The binder covered a largely hydrophobic surface of EspC, an excreted virulence factor from Carbonactinospora thermoautotrophica. Alanine-rich helices and a connecting loop formed this surface, with a tryptophan near each end. All structures and binding effects here were computed, and they would need testing by experiment.

Target sequence: MGMSAGVGDGFHVQPDGLVKVGDELSGLSDQIEKVAEQARAAAEPVAGLGRGWAAVQAFQECAEAWGQHLRGAAERARAAGDRLKLTASKYAAADDLARMTFHRVLRDLGGQARW

Starting design, a 67-residue minibinder: MTKKERLLRRIDELIEKAEKKGSKKGKDFVIILKAQRVMVESAEEDEVEGLEKRFEGPISAIKPDLD

This is the structural model for those sequences.
Amino acid sequence: MGMSAGVGDGFHVQPDGLVKVGDELSGLSDQIEKVAEQARAAAEPVAGLGRGWAAVQAFQECAEAWGQHLRGAAERARAAGDRLKLTASKYAAADDLARMTFHRVLRDLGGQARW
Amino acid sequence: MTKKERLLRRIDELIEKAEKKGSKKGKDFVIILKAQRVMVESAEEDEVEGLEKRFEGPISAIKPDLD
């Protein structure tokens, strides 16, 4: 909370630390998009099976919802990464806010587990 | 063993059974099961139970043919 001697100054998130976390969130978004494409590609042959088959219908409903879930998570991770990088560029006012934003993003990504 | 690992193992067992059938229906089941496997692999541990519940319909539809 307060400053302390020595390494106490290291508790502040430096602007390049915010950019680094922002880049990690952008990388996570890229990874989620890759996974979503892998799931979509794996599901493509299922669409070629008969639609009257209950297993195909149930799977397609689940796959659509899952794809929407993953795309939403990727969008939120990218937006959070972009906000951290923007905050780093406005550094003078934002040390504590940027750290709190990072924690909110992690919690929000976890909150999507309700899918 | 995690819920994710258990579900992946169950899916792999069903794939093996469906492949051994060698029928067209068995091959179609493998296609569905492999897609389900990719979805489970992409899930965080706290998402696995929801996926498992959604998979019960497809699994119930194929299980009589795998016996």

The binder's second helix lay across target A42, V46, L49, W53 and F59, while its third ran from target A55 to W66 and H69. Below, residues belong to the binder unless marked as the target's.

## Design 1: S42T

S42T, near the end of helix 2, was predicted to strengthen binding and became the running best. Threonine kept serine's contact with target V35 but lost its hydrogen bond to target W66. The added methyl may have suited the valine well enough to outweigh that loss.

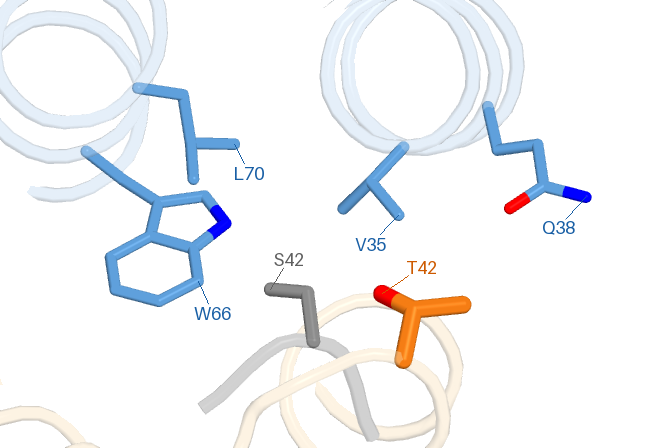
S42T with target V35, Q38, W66 and L70, with the old side chain in gray, the new in orange and target residues in blue. Only one of the repeated predictions is pictured each time, with dashes for its possible hydrogen bonds; only those that persist from model to model count as bonds in the text.

## Design 2: F29Y, A43L, F55Y, I62L

Together, F29Y, A43L, F55Y and I62L were predicted to weaken binding greatly. The original residues had met target W53, W66, C62 and, marginally, A55, respectively. The variant could not be placed reliably on the target, so the cause remained unresolved.

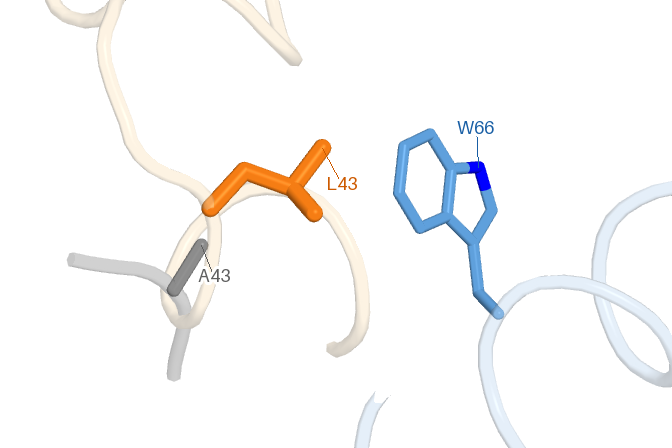
A43L beside target W66.

## Design 3: R54H

Predicted binding stayed about level with R54H in helix 3, and the running best kept arginine. Histidine still touched target C62 but no longer reached target W115, suggesting that this contact mattered little here.

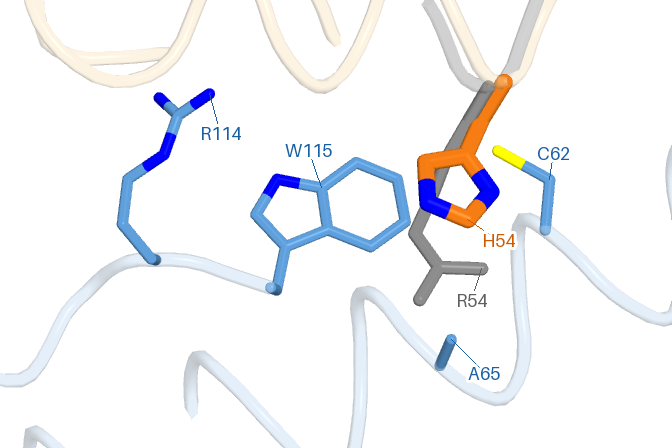
R54H with target C62, A65, R114 and W115.

## Design 4: E47F

E47F, early in helix 3, was predicted to weaken binding. Glutamate had rested against target W66 and hydrogen-bonded to target H69. Phenylalanine touched both but could not form that bond, a likely reason for the decline. Elsewhere, M39 gained target A39 and A35 lost target A42.

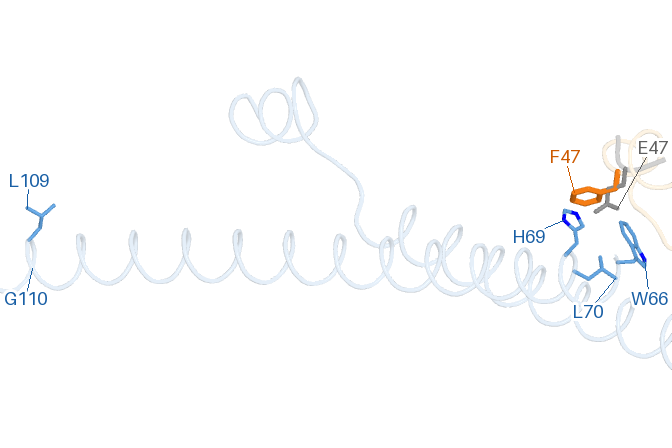
E47F with target W66, H69 and L70.

## Design 5: L51I

A large weakening was predicted for L51I in helix 3. Isoleucine retained target W66 but lost target W115. M39 gained target A63, while A35 separated from target A42 and P58 from target F59. Branching closer to the backbone may have disturbed how both helices sat.

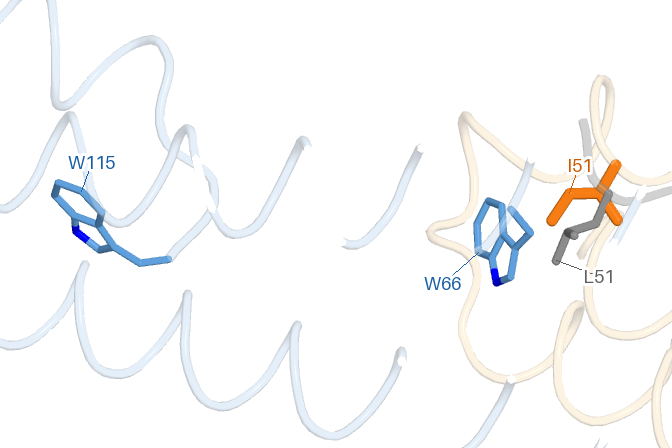
L51I with target W66 and W115.

## Design 6: D28I, I32M, A35F, V38Y

The helix 2 mutations D28I, I32M, A35F and V38Y were predicted to weaken binding sharply, and no dependable bound arrangement emerged. The original residues had covered the target from A42 to F59. Aromatic rings may have crowded the space beside target A42, but no mutation was isolated.

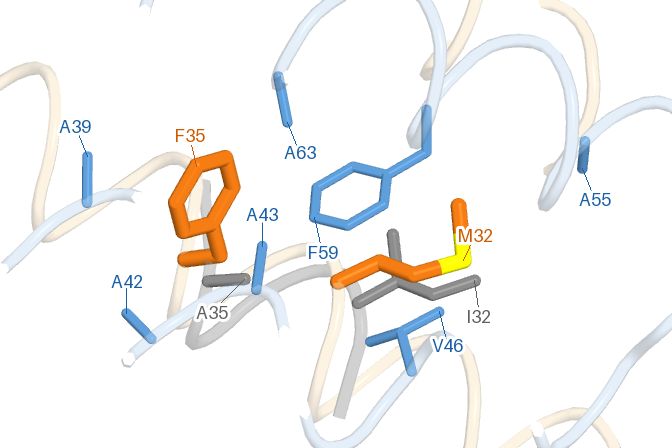
I32M and A35F with target A42, V46, A55 and F59.

## Design 7: A61K

With A61K in helix 3, binding was predicted to strengthen, and the mutation joined S42T in the running best. Lysine touched target A54 and A55, just as alanine had, and M39 gained target A63. Lysine's long hydrocarbon stem may have covered the alanines better, although the contacts did not clearly explain the gain.

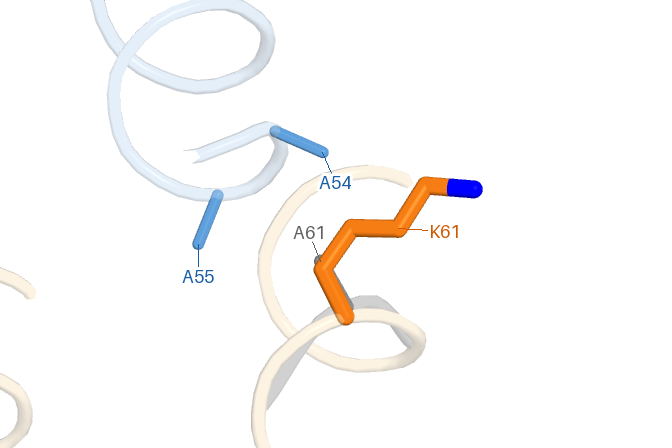
A61K with target A54 and A55.

## Design 8: D28H, A43G, E47D, P58A

Combining D28H, A43G, E47D and P58A was predicted to weaken binding considerably. H28 kept target L49 and W53, and D47 kept the hydrogen bond to target H69 while adding a backbone hydrogen bond with target W115. However, G43 only grazed target W66, A58 lacked proline's contact with target F59, and F55 lost target C62. Thinner hydrophobic coverage may have outweighed the added bond.

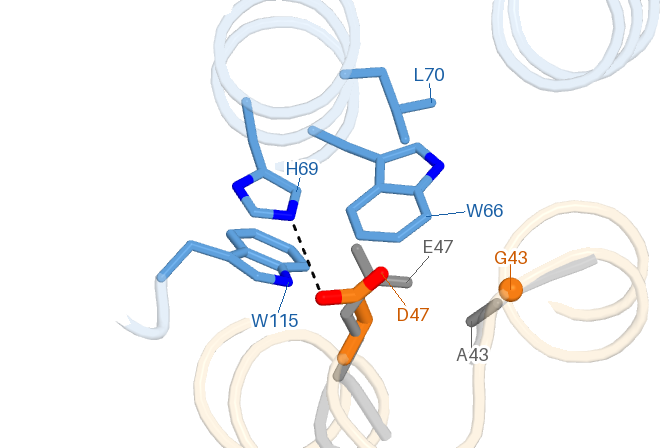
E47D and A43G with target W66, H69 and W115.

## Design 9: R54Y

R54Y was predicted to weaken binding. Tyrosine met target C62 and A65, as arginine had in the running best, while I62 gained target A55 and F29 lost target W53. Since histidine had been tolerated, the larger ring seemed a likelier cause than the missing charge.

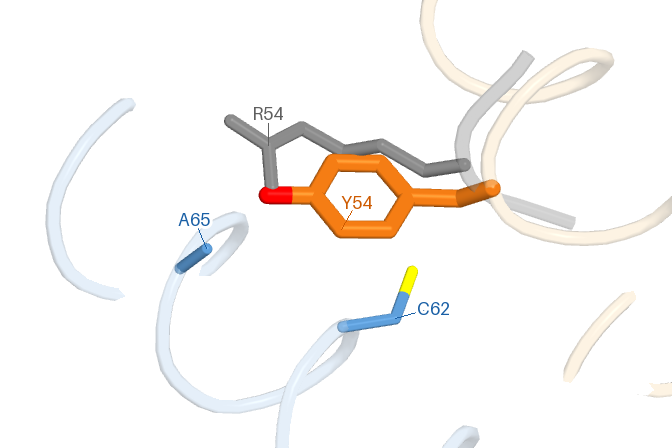
R54Y with target C62 and A65.

## Design 10: F29W, I32E, E47R, G57R

The set F29W, I32E, E47R and G57R was predicted to weaken binding severely and gave no trustworthy complex. I32 had sat among target V46, L49, W53, A55, V56 and F59, where burying a charge would probably be costly. Replacing the acidic partner of target H69 could also have contributed.

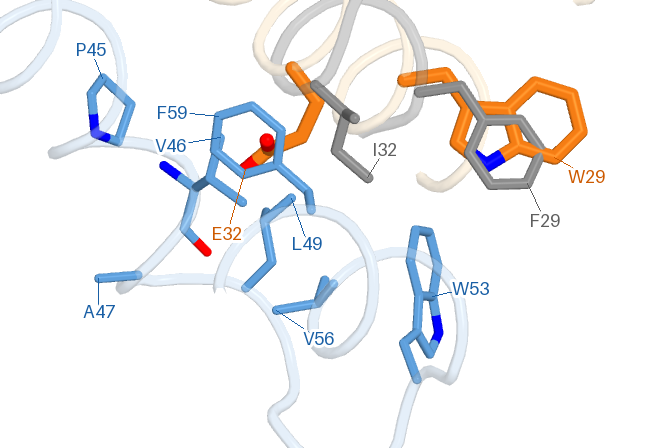
I32E and F29W, laid onto the earlier design's pose, with target V46, L49, W53 and F59.

## Design 11: I32L

On its own, I32L in helix 2 was predicted to weaken binding greatly. Leucine held target V46, A55 and F59 but lost target L49, W53 and V56, although M39 gained target C62. The pocket apparently needed isoleucine's shape as well as its hydrophobicity.

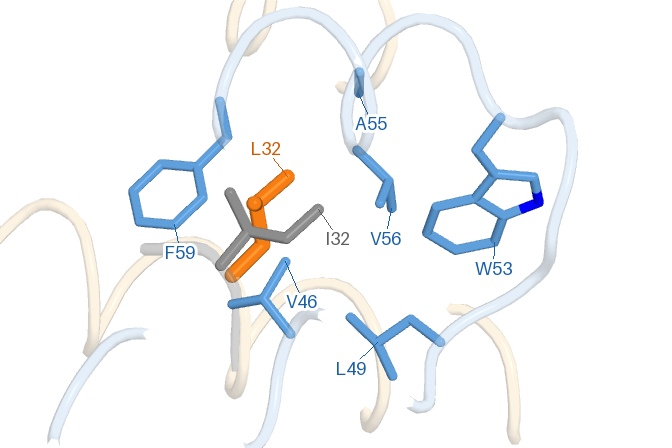
I32L with target V46, L49, W53, A55, V56 and F59.

## Design 12: K27R, F29L, M39F, K63E

K27R, F29L, M39F and K63E were together predicted to strengthen binding, and all entered the running best. In helix 2, F39 kept methionine's contacts with target F59, A63 and W66 and added target A39, while L29 preserved the contact with target W53. Positions 27 and 63 made no lasting target contact. P58 lost target F59, and K61 lost target A55. A ring between the target's aromatics was a plausible source of the gain, but M39F was never tried alone.

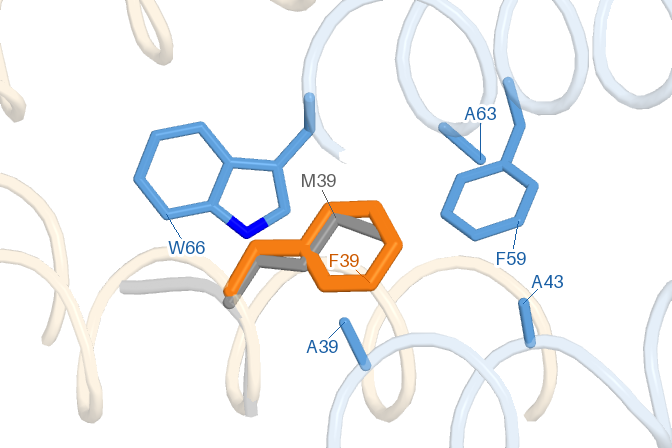
M39F with target A39, F59, A63 and W66.

## Design 13: D28L

Binding was predicted to weaken with D28L in helix 2. Leucine touched target L49 and W53 as aspartate had, and K61 regained target A55, so the contacts left the decline unexplained. This position may have been exposed enough to prefer a polar residue.

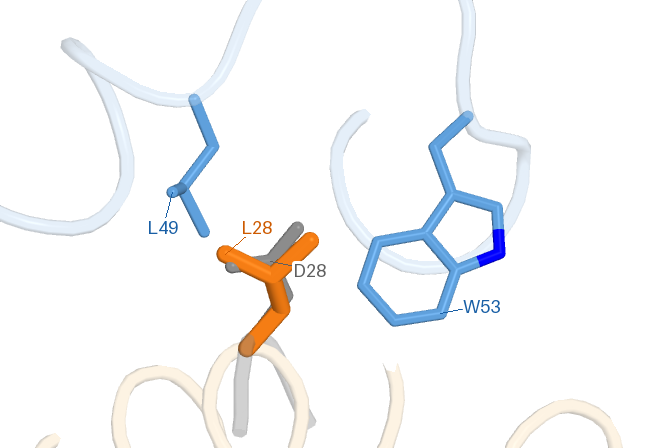
D28L with target L49 and W53.

## Design 14: V38A

V38A, also in helix 2, was predicted to weaken binding. Valine had rested on target A42, which alanine scarcely reached. Against so small a target residue, the binder probably had to supply the bulk.

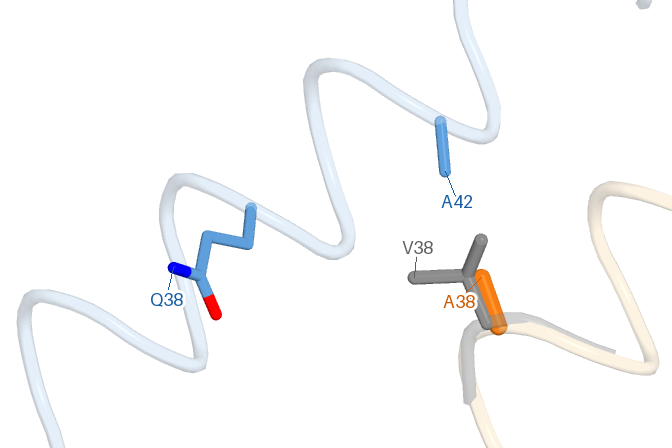
V38A with target Q38 and A42.

## Design 15: A43V

For A43V, in the loop between helices 2 and 3, the prediction was a large weakening. Valine still met target W66, but E47 no longer lay against target W66 or H69. The extra bulk may have displaced the glutamate.

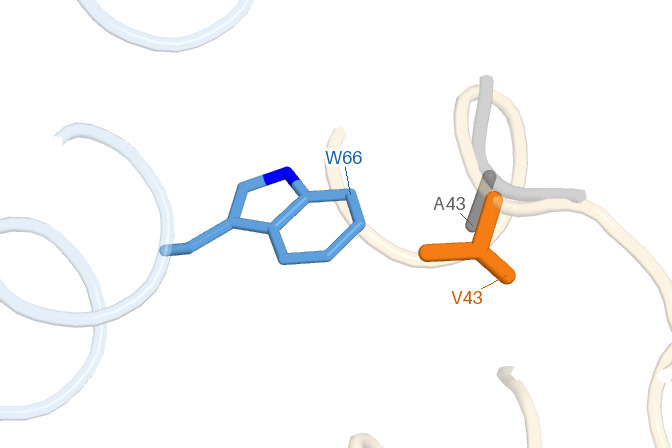
A43V beside target W66.

## Design 16: E41A, T42V, R54L, G57A

E41A, T42V, R54L and G57A were jointly predicted to weaken binding substantially. Position 41 stayed clear of the target, V42 kept target V35, L54 exchanged target A65 for W66, and A57 brushed target A58. F39 and P58 gained contacts, but A43 lost target W66 and E47 lost its packing against target H69. That disturbance may have been decisive, though it could not be traced to one mutation.

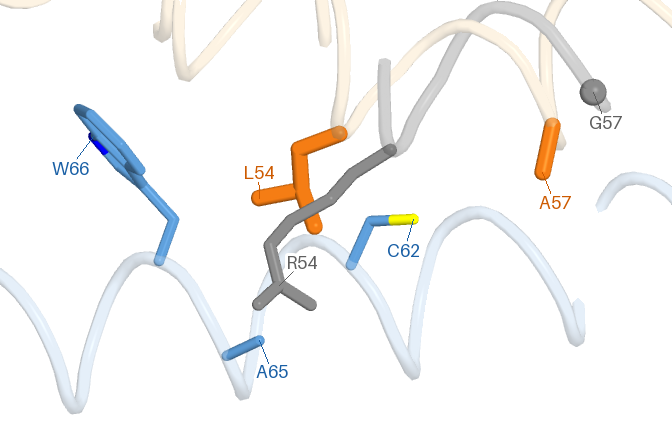
R54L and G57A with target C62, A65 and W66.

## Design 17: T42L

T42L was predicted to weaken binding greatly. Leucine kept target V35 and extended to target Q38 and A39, so broader contact did not mean a better fit. The site may have lacked room for leucine or favored threonine's hydroxyl.

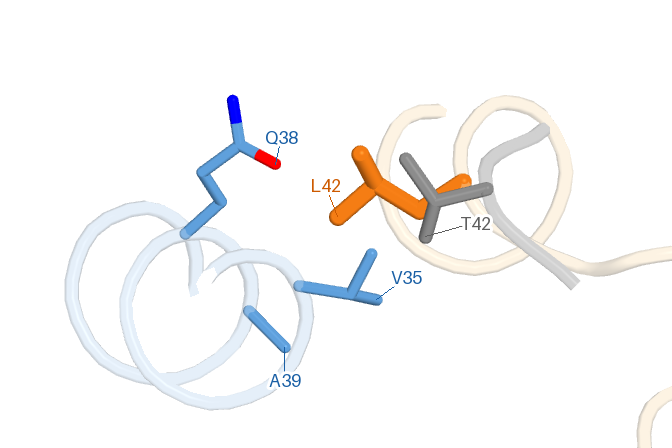
T42L with target V35, Q38 and A39.

## The final design

Design 12 was the best overall, carrying K27R, F29L, M39F, S42T, A61K and K63E. Its interface was modelled with confidence, and it was predicted to bind much more strongly than the start.

Final sequence: MTKKERLLRRIDELIEKAEKKGSKKGRDLVIILKAQRVFVETAEEDEVEGLEKRFEGPISKIEPDLD

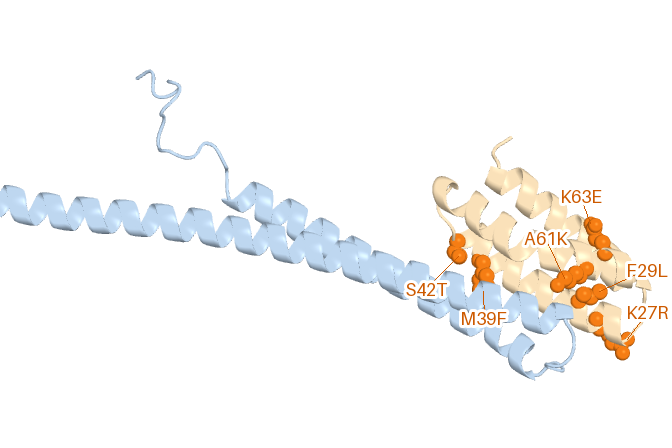
The final complex, with the target in pale blue, the binder in pale orange and side chains that differ from the start as orange spheres.

## What the target wanted

The predictions favored closely fitted hydrophobic side chains along helix 2: isoleucine at 32 in the pocket by target V46, W53 and F59, and valine at 38 over target A42. I31 and A35 flanked that pocket, though neither was varied alone. Phenylalanine at 39 and leucine at 29 suited the best design, with support only from a combined change.

Around target W66, the predictions favored threonine at 42, alanine at 43, leucine at 51 and a glutamate at 47 that hydrogen-bonded to target H69. Toward the edges, they preferred aspartate at 28, arginine or histidine at 54 and lysine at 61.

They argued against extra bulk at 43, leucine at 42, tyrosine at 54 and hydrophobic replacements for D28 or E47. Even exchanging leucine and isoleucine at 32 or 51 was predicted to weaken binding greatly, so shape appeared to matter as much as chemical class.